# Fitting a minibinder to a DUF3805 protein

The binder covers a set of strands and neighbouring loops on a DUF3805 domain-containing protein from Bacteroidota. This surface combines a row of aspartates, an arginine and two tryptophans.

Target: MKYLLITFFLLLRIGDGTKDYTSVTGLYQIQIPDTWFVEVTGKWGEQYLKKGEYKGDFDIDIRSFLKEADAKASYYELLPTFKNATLTRLNEVEVIICSGIFEEEQEYNWVFYFGKYEIWCQYKFDPKTLDEAELAEVTKSMESMTFFNIE

Starting minibinder, 77 residues: MLKYNSFPLTPAEERYVQRLEAASGLDDDDLPPEEEERLVLAQIRELDEELDRNPTREVFAAYQYFYRRLREVRRRL

Computed backbone of the complex, before any changes:
């Protein structure tokens, strides 16, 4: 009985270590590690931080167009700057995934296109301080993105 | 190339941000951090109002540029 109760309490405390965050506009929901928190940058952006020391900056910035966003046109505009750009889909939403090093900073970008919105998600860090676990956390969060019509 | 870009900007977008920095005194390299923070916050407020009236790509670019600048000045406070 004692070991069964202890095991039961331990199982109740084992979670996946993530939480949901819904953007200020309600446009997107993202799963982030429990140890992260968000600083809202007005209506159109979030800065994602984690408690303790972390190596990079993770930001999501939203831009609205007057009309439906055009992911394919945006892809061709990005190719001169990001030769590795790939237009694909995550969770049935068009996304451009690209990366590069600019002014000694590594950038990883996921640019989602949903309705009239462009959602620029960016992880930047000094490549000398690469934290592969942090990059993996960001990548997993990007794969969790879901979007909602807010018109 | 501007220092606090959130994403690649067109030359027109870069010129717009540069005009805002010059008009607000944010092109001064010797600003105390507390003064820089105050000026950046004022610019963000004006851009937030402009987004309500005229949500163009260049206004969004400037809005997000100044939020990146705000983060950097607050790291120095």
């Amino acid at each position: 009985m004692k070991y069964l109760l202890i095991t039961f309490f331990l199982l109740l405390r084992i979670g996946d270590g993530t939480k949901d965050y819904t953007s200020v506009t309600g446009l997107y929901q993202i799963q982030i590690p429990d140890t992260w928190f968000v600083e809202v940058t007005g209506k159109w952006g979030e800065q994602y931080l984690k408690k303790g020391e972390y190596k990079g900056d993770f930001d999501i910035d939203i831009r609205s167009f007057l009309k439906e966003a055009d992911a394919k046109a945006s892809y061709y505009e990005l190719l001169p700057t990001f030769k590795n750009a790939t237009l694909t889909r995550l969770n049935e939403v068009e996304v451009i995934i690209c990366s590069g090093i600019f002014e000694e900073e590594q950038e990883y970008n996921w640019v989602f296109y949903f309705g009239k919105y462009e959602i620029w998600c960016q992880y930047k860090f000094d490549p000398k301080t690469l934290d592969e676990a942090e990059l993996a956390e960001v990548t997993k969060s990007m794969e969790s993105m879901t979007f909602f019509n807010i018109e | 190339m501007l220092k606090y870009n959130s994403f690649p900007l067109t030359p027109a977008e870069e010129r717009y941000v540069q005009r805002l920095e010059a008009a607000s005194g944010l092109d001064d390299d010797d600003l105390p951090p507390e003064e820089e923070e105050r000026l950046v916050l004022a610019q963000i407020r004006e851009l937030d109002e402009e987004l309500d009236r005229n949500p163009t790509r260049e206004v969004f670019a400037a809005y997000q540029y100044f939020y990146r600048r705000l983060r950097e000045v607050r790291r120095r406070l």

The binder meets it mainly through an N-terminal loop and helix 3. All structures are predicted, and every binding outcome is computed from them rather than measured. Each mutant is compared with the template, the best design so far. Edited residues are always the binder's, and their contact partners the target's.

## 1. F7Y/R57L/Y67W/R68H

Problem. Loop residue Phe7 touches target Arg63 and Trp120. In helix 3, Arg57 lies near Arg63, Tyr67 covers Thr41 and Gly42, and Arg68 pairs with Asp59 and Asp61 near Lys124. Does binding get worse or better with F7Y/R57L/Y67W/R68H?

Solution. Better, by prediction, and this becomes the template. Tyr7 keeps Trp120, Leu57 lies against Arg63 and Phe65, Trp67 covers the same loop, and His68 hydrogen-bonds to Asp61. Relieving two positive-charge repulsions may help, though no edit is isolated.

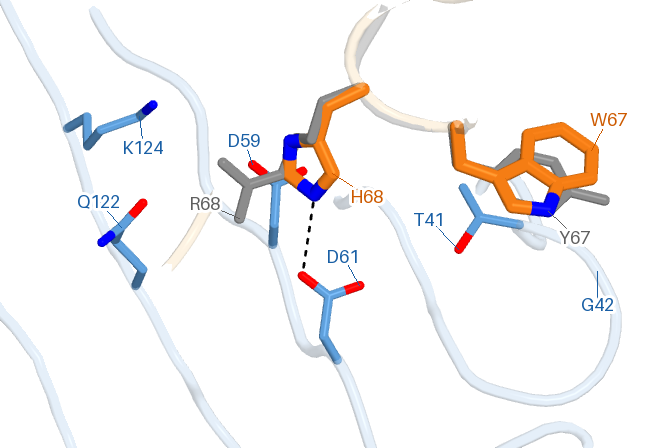
R68H and Y67W (old side chains gray, new orange) with target Thr41, Gly42, Asp59 and Asp61 (blue). Each close-up shows one of several predicted models, with close polar atoms joined by dashes; the text goes by what most predictions agree on, which may be fewer bonds.

## 2. P8K/R71L

Problem. Loop residue Pro8 rests on target Phe82 and Trp120; Arg71 in helix 3 pairs with Asp57 and Asp59. True or false: P8K/R71L would boost affinity.

Solution. False; predicted affinity drops sharply. Lys8 pairs with Asp61, Leu71 touches Thr41 and Gln47, and the binder shifts. Losing the Arg71 salt bridges and binder Ser6's hydrogen bonds probably contributes.

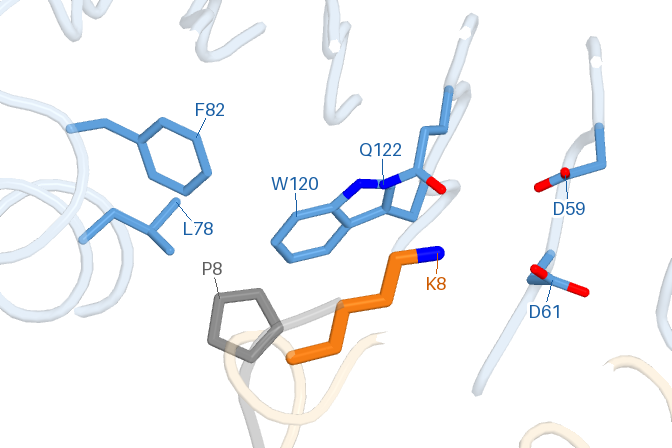
P8K beside target Asp61, Phe82 and Trp120.

## 3. P8H/D48Q/P55N/Q64N

Problem. Pro8 touches target Phe82 and Trp120, Asp48 (helix 2) pairs with Lys43, loop residue Pro55 grazes Ser64, and Gln64 (helix 3) hydrogen-bonds to Ile62's backbone. Would P8H/D48Q/P55N/Q64N help or hurt?

Solution. It is predicted to hurt badly. No reliable binding arrangement emerges, so contacts cannot assign blame.

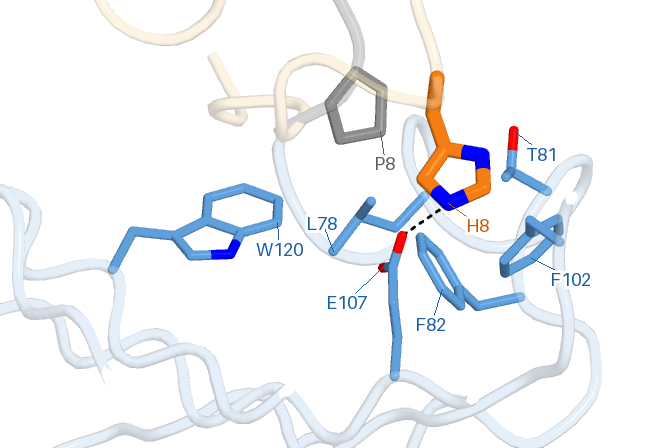
P8H beside target Leu78, Phe82 and Trp120.

## 4. M1F/Q64E

Problem. Terminal Met1 brushes target Glu103, while Gln64 lies against Asp61. If we make M1F/Q64E, do we lose affinity?

Solution. Yes, computed affinity falls steeply, and the binder's placement becomes uncertain. A negative charge beside Asp61 is a plausible cause, though M1F could contribute.

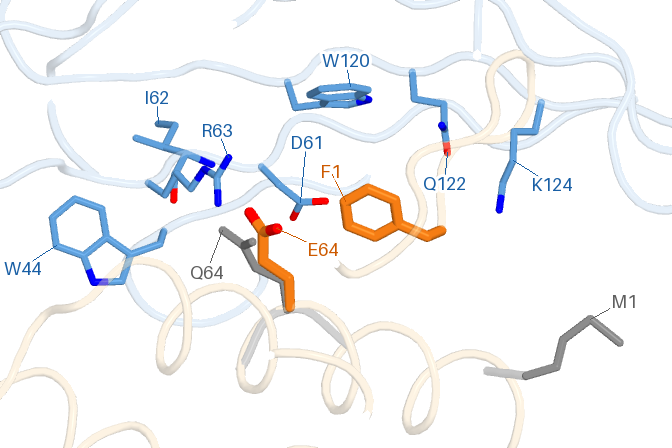
Q64E and M1F, overlaid on the template's pose, with target Trp44, Asp61 and Ile62.

## 5. S6H/F60H/Y63V

Problem. Loop residue Ser6 hydrogen-bonds to target Asp61 and Gln122. In helix 3, Phe60 touches Trp44, Arg63 and Ser64, and Tyr63 contacts Lys43 and Trp44. Could S6H/F60H/Y63V weaken the interaction?

Solution. Yes, the modelled interaction weakens greatly. His6 gains packing, but His60 loses Ser64 and Val63 makes no lasting contact. Polar histidine may suit Trp44 less than phenylalanine does.

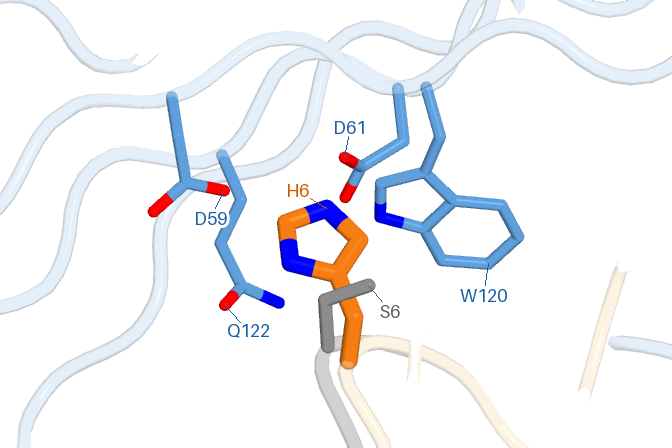
S6H beside target Asp59, Asp61, Trp120 and Gln122.

## 6. L51E/F60Y

Problem. Leu51 in helix 2 skims target Trp44, against which Phe60 rests. Is binding worse or better with L51E/F60Y?

Solution. Worse, the prediction says. Glu51 pairs with Lys43 and hydrogen-bonds to Trp44, but Tyr60 loses Arg63, and binder Ser6 loses its backbone bond to Gln122. Those losses may outweigh the gains.

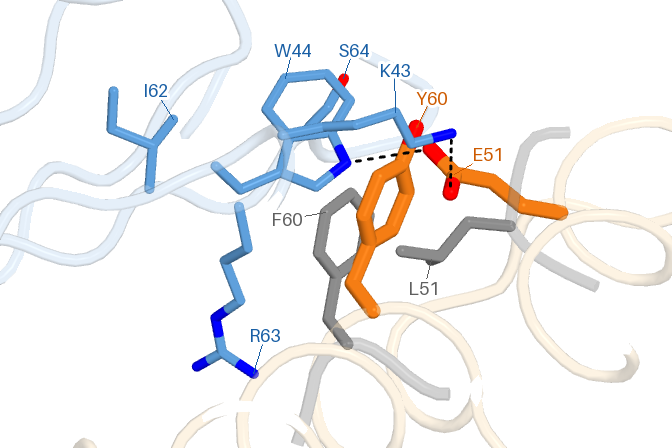
F60Y and L51E beside target Lys43, Trp44 and Ser64.

## 7. F60Y

Problem. Phe60 sits among target Trp44, Arg63 and Ser64. True or false: F60Y alone would raise affinity.

Solution. False; expected affinity goes far down. Tyr60 keeps the same neighbours, so the contacts do not readily explain it. Perhaps the added hydroxyl is poorly accommodated.

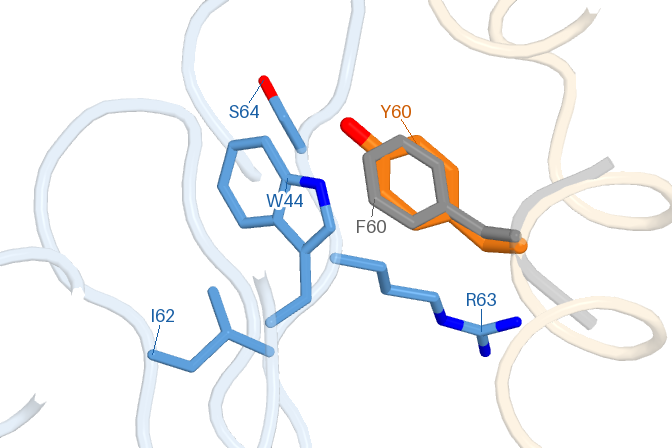
F60Y beside target Trp44, Arg63 and Ser64.

## 8. M1R/Y7F/H68R/R71K

Problem. Met1 grazes target Glu103, Tyr7 touches Trp120, His68 bonds to Asp61, and Arg71 bridges Asp57 and Asp59. Would M1R/Y7F/H68R/R71K help or hurt?

Solution. It hurts predicted binding severely. Arg1 pairs with Glu107, Phe7 reaches Arg63, and Arg68 regains its salt bridges. However, Arg68 again approaches Lys124, and Lys71 loses Asp57, which may cost more than the new pairs repay.

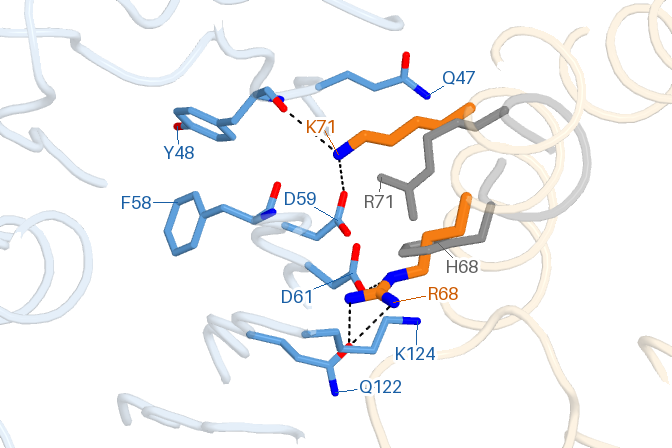
R71K and H68R beside target Gln47, Asp59, Asp61 and Lys124.

## 9. E13Q/L51N/L57K

Problem. Glu13 in helix 1 pairs with target Arg63, Leu51 brushes Trp44, and Leu57 touches Arg63 and Phe65. Do we lose affinity with E13Q/L51N/L57K?

Solution. Yes, predicted affinity plunges, leaving no trustworthy pose. Removing Arg63's negative partner while placing lysine nearby probably creates repulsion.

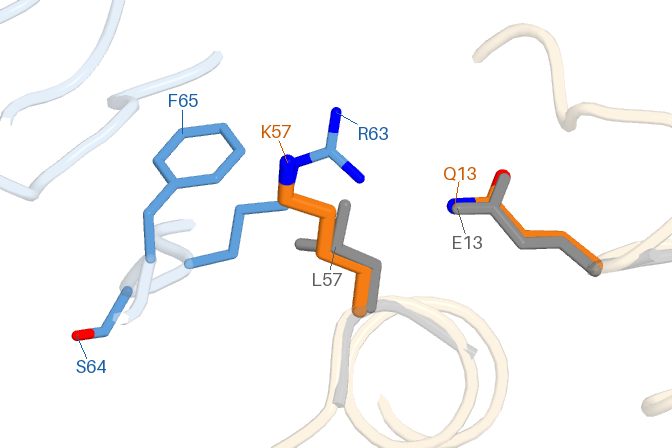
L57K and E13Q, overlaid on the template's pose, with target Arg63 and Phe65.

## 10. E13A

Problem. Glu13 forms a salt bridge with target Arg63. Could E13A weaken the interaction?

Solution. Yes, it is expected to weaken it greatly. Ala13 has no stable partner, the binder shifts, and its Pro8 leaves Phe82 and Trp120. This single edit suggests the bridge helps position the binder.

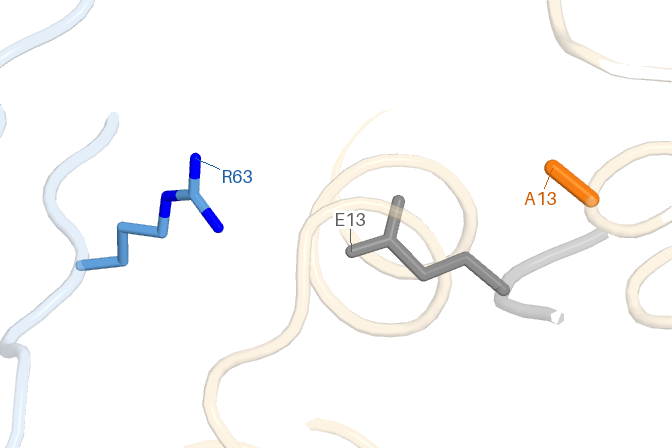
E13A beside target Arg63.

## 11. F60L/Y63V

Problem. Phe60 and Tyr63 both touch target Trp44, and Tyr63 hydrogen-bonds to Lys43's backbone. Does F60L/Y63V make binding worse or better?

Solution. Much better, as computed, and both edits enter the template. Leu60 keeps Trp44 and Arg63, Val63 lacks a steady partner, and binder Gln64 gains a hydrogen bond to Trp44's backbone. Smaller nonpolar side chains may let the helix settle better. Mutant 5 also carried Y63V, which casts suspicion on its histidines.

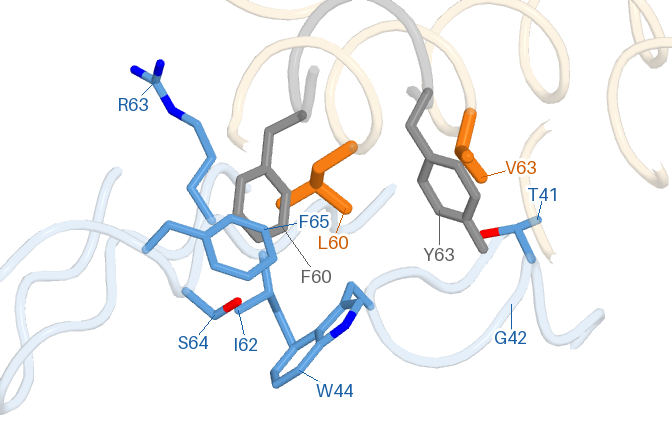
F60L and Y63V beside target Trp44, Arg63 and Ser64.

## 12. Y7W

Problem. Tyr7 now lies against target Arg63 and Trp120. True or false: Y7W would boost affinity.

Solution. False; modelled affinity falls a long way. Trp7 keeps both partners and adds Asp61, while binder Leu57 loses Phe65. The larger ring may disturb neighbouring packing.

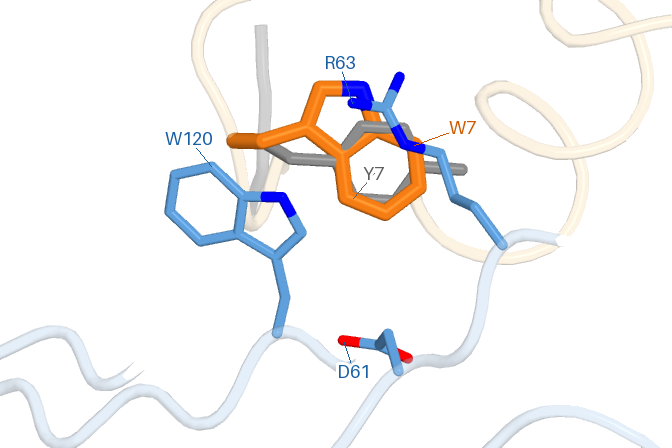
Y7W beside target Asp61, Arg63 and Trp120.

## 13. S6L

Problem. Ser6 hydrogen-bonds to target Asp61 and, through its backbone, to Trp120 and Gln122. Would S6L help or hurt?

Solution. It helps predicted binding and is carried forward. Leu6 preserves the backbone bonds and nestles against Asp59, Asp61, Trp120 and Gln122. That packing apparently outweighs the lost hydroxyl bond.

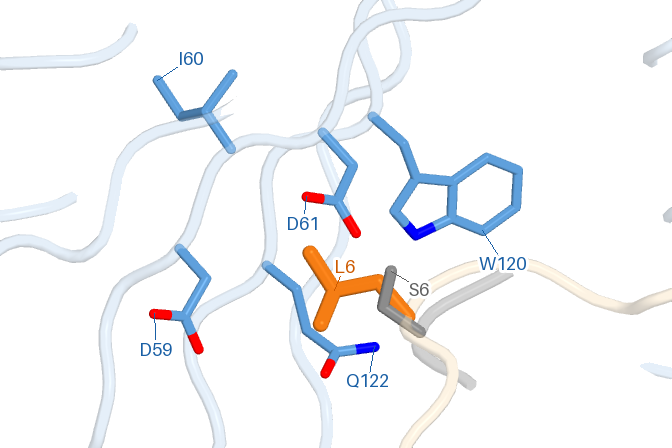
S6L beside target Asp59, Asp61, Trp120 and Gln122.

## 14. L2N/L60F/E72D

Problem. Loop residue Leu2 has no regular partner, Leu60 touches target Trp44 and Arg63, and Glu72 (helix 3) sits near Asp57. If we make L2N/L60F/E72D, do we lose affinity?

Solution. No, we gain predicted affinity, and this becomes the template. Phe60 regains Ser64, while Asn2 and Asp72 make no persistent contact. Fuller packing or reduced repulsion from Asp57 could be responsible.

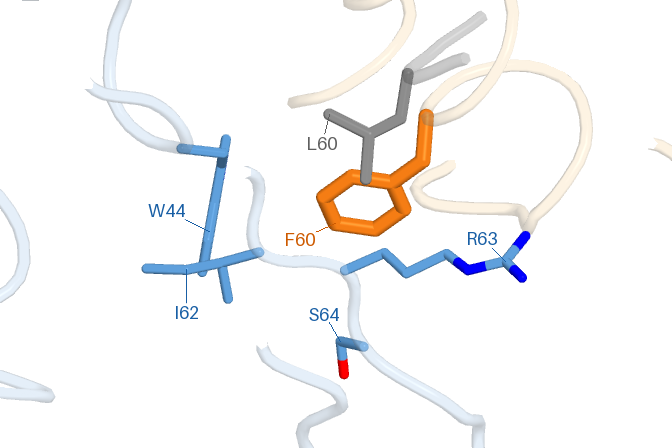
L60F beside target Trp44, Arg63 and Ser64.

## 15. L6W

Problem. Leu6 fits against target Asp59, Ile60, Asp61, Trp120 and Gln122. Could L6W weaken the interaction?

Solution. Yes, computed binding is far weaker. Trp6 retains most neighbours but loses Ile60 and the backbone bonds to Trp120 and Gln122. Its bulk probably displaces the loop.

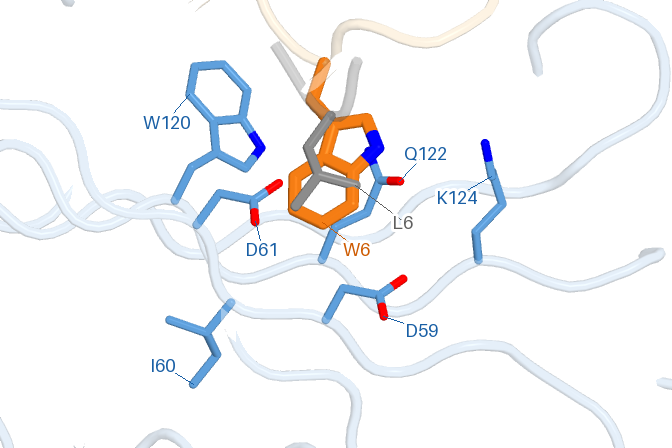
L6W beside target Ile60, Trp120 and Gln122.

## 16. F60L/Q64D

Problem. Phe60 touches target Trp44, Arg63 and Ser64; Gln64 hydrogen-bonds to the backbones of Trp44 and Ile62. Is binding worse or better with F60L/Q64D?

Solution. Far worse, by prediction. Leu60 loses Ser64, and Asp64 gives up those bonds while putting negative charge against Asp61. Since mutant 11 tolerated Leu60, Q64D is the likelier cause.

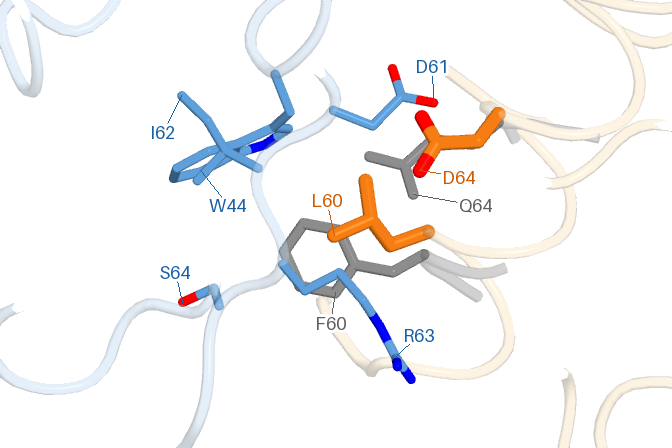
F60L and Q64D beside target Trp44, Asp61 and Ile62.

## 17. L6M/Y7N/L57Y/R71K

Problem. Leu6 bonds through its backbone to target Trp120 and Gln122, Tyr7 and Leu57 touch Arg63, and Arg71 bridges Asp57 and Asp59. True or false: L6M/Y7N/L57Y/R71K would raise affinity.

Solution. False; predicted affinity drops heavily. Lys71 keeps the salt bridges, but Met6 loses the backbone bonds, and neither Asn7 nor Tyr57 reaches Arg63. A loosened loop and a less enclosed arginine may both matter.

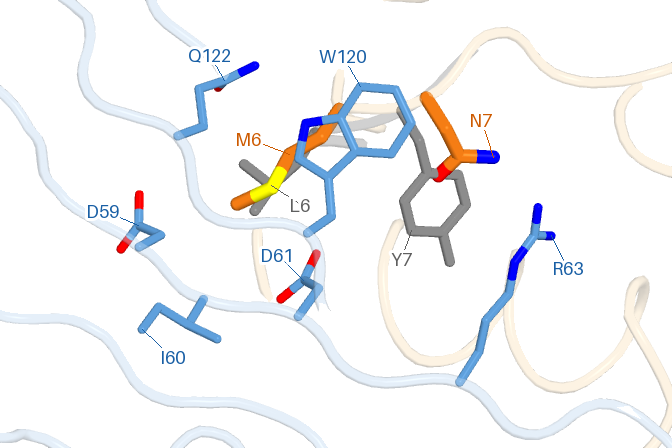
L6M and Y7N beside target Arg63, Trp120 and Gln122.

## 18. E13R

Problem. Glu13 still pairs with target Arg63. Would E13R help or hurt?

Solution. It hurts modelled binding greatly. Arg13 puts positive charge beside Arg63, and binder Leu6 and Gln64 lose contacts. As with E13A, losing the bridge seems to unsettle the wider interface.

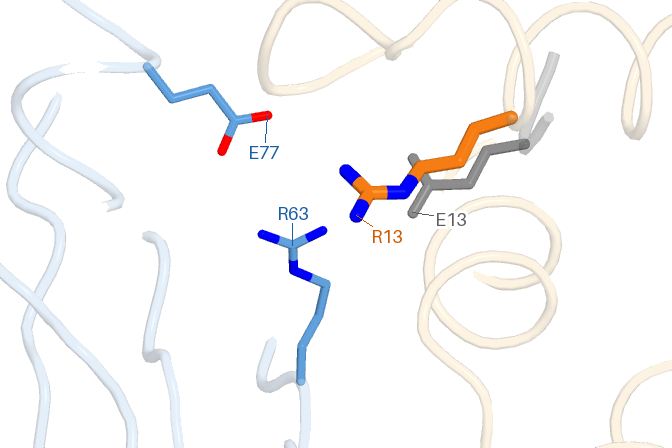
E13R with target Arg63 and Glu77.

## 19. L6R/L51M/L57A/F60W

Problem. Leu6 contacts target Trp120 and Gln122, Leu51 grazes Trp44, Leu57 touches Arg63 and Phe65, and Phe60 rests on Trp44. Does L6R/L51M/L57A/F60W cost affinity?

Solution. Yes, expected affinity falls sharply. Arg6 pairs with Asp59 and Asp61 but loses the backbone bonds; Met51 and Trp60 touch Trp44, and Ala57 loses contact. The binder shifts and its Glu13 bridge breaks, probably outweighing the gains.

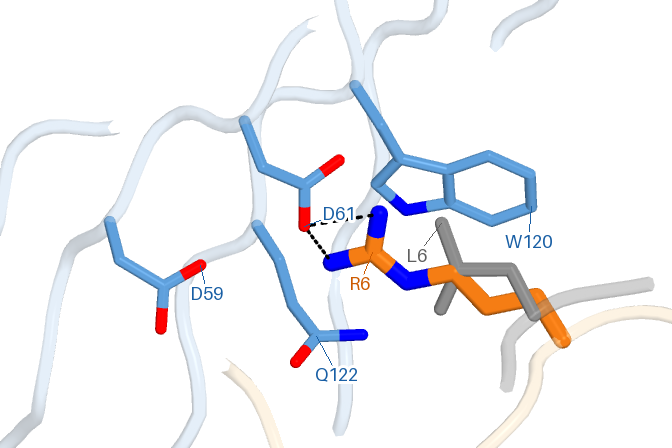
L6R, with the template overlaid on the new pose, beside target Asp59, Asp61 and Trp120.

## What this target wants

The best design is mutant 14, predicted to bind far better than the start. It carries L2N/S6L/F7Y/R57L/Y63V/Y67W/R68H/E72D.

Final sequence: MNKYNLYPLTPAEERYVQRLEAASGLDDDDLPPEEEERLVLAQIRELDEELDRNPTLEVFAAVQYFWHRLRDVRRRL

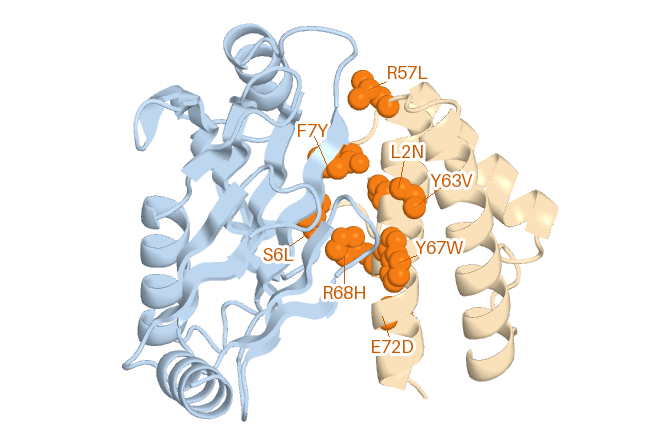
The final complex, with the target pale blue, the binder pale orange and changed side chains as orange spheres.

In the binder's loop, the predictions favor Leu6, Tyr7 and Pro8 around target Trp120, with the backbone bonds of position 6 intact. Target Arg63 is best met by acidic Glu13 and nonpolar Leu57.

Along helix 3, they favor phenylalanine or leucine at 60 against target Trp44, small Val63, and neutral Gln64 bonding to the target's backbone. Trp67 covers target Thr41 and Gly42, while His68, Arg71 and the untested Arg75 meet the aspartate row. Several of these preferences rest only on combined edits.

The predictions disfavor tryptophan at binder positions 6 or 7, tyrosine at 60, and removal of the acid at 13. Less directly, they argue against an acid at 64 or a positive charge at 57. Extra salt bridges appear not to compensate for a displaced loop.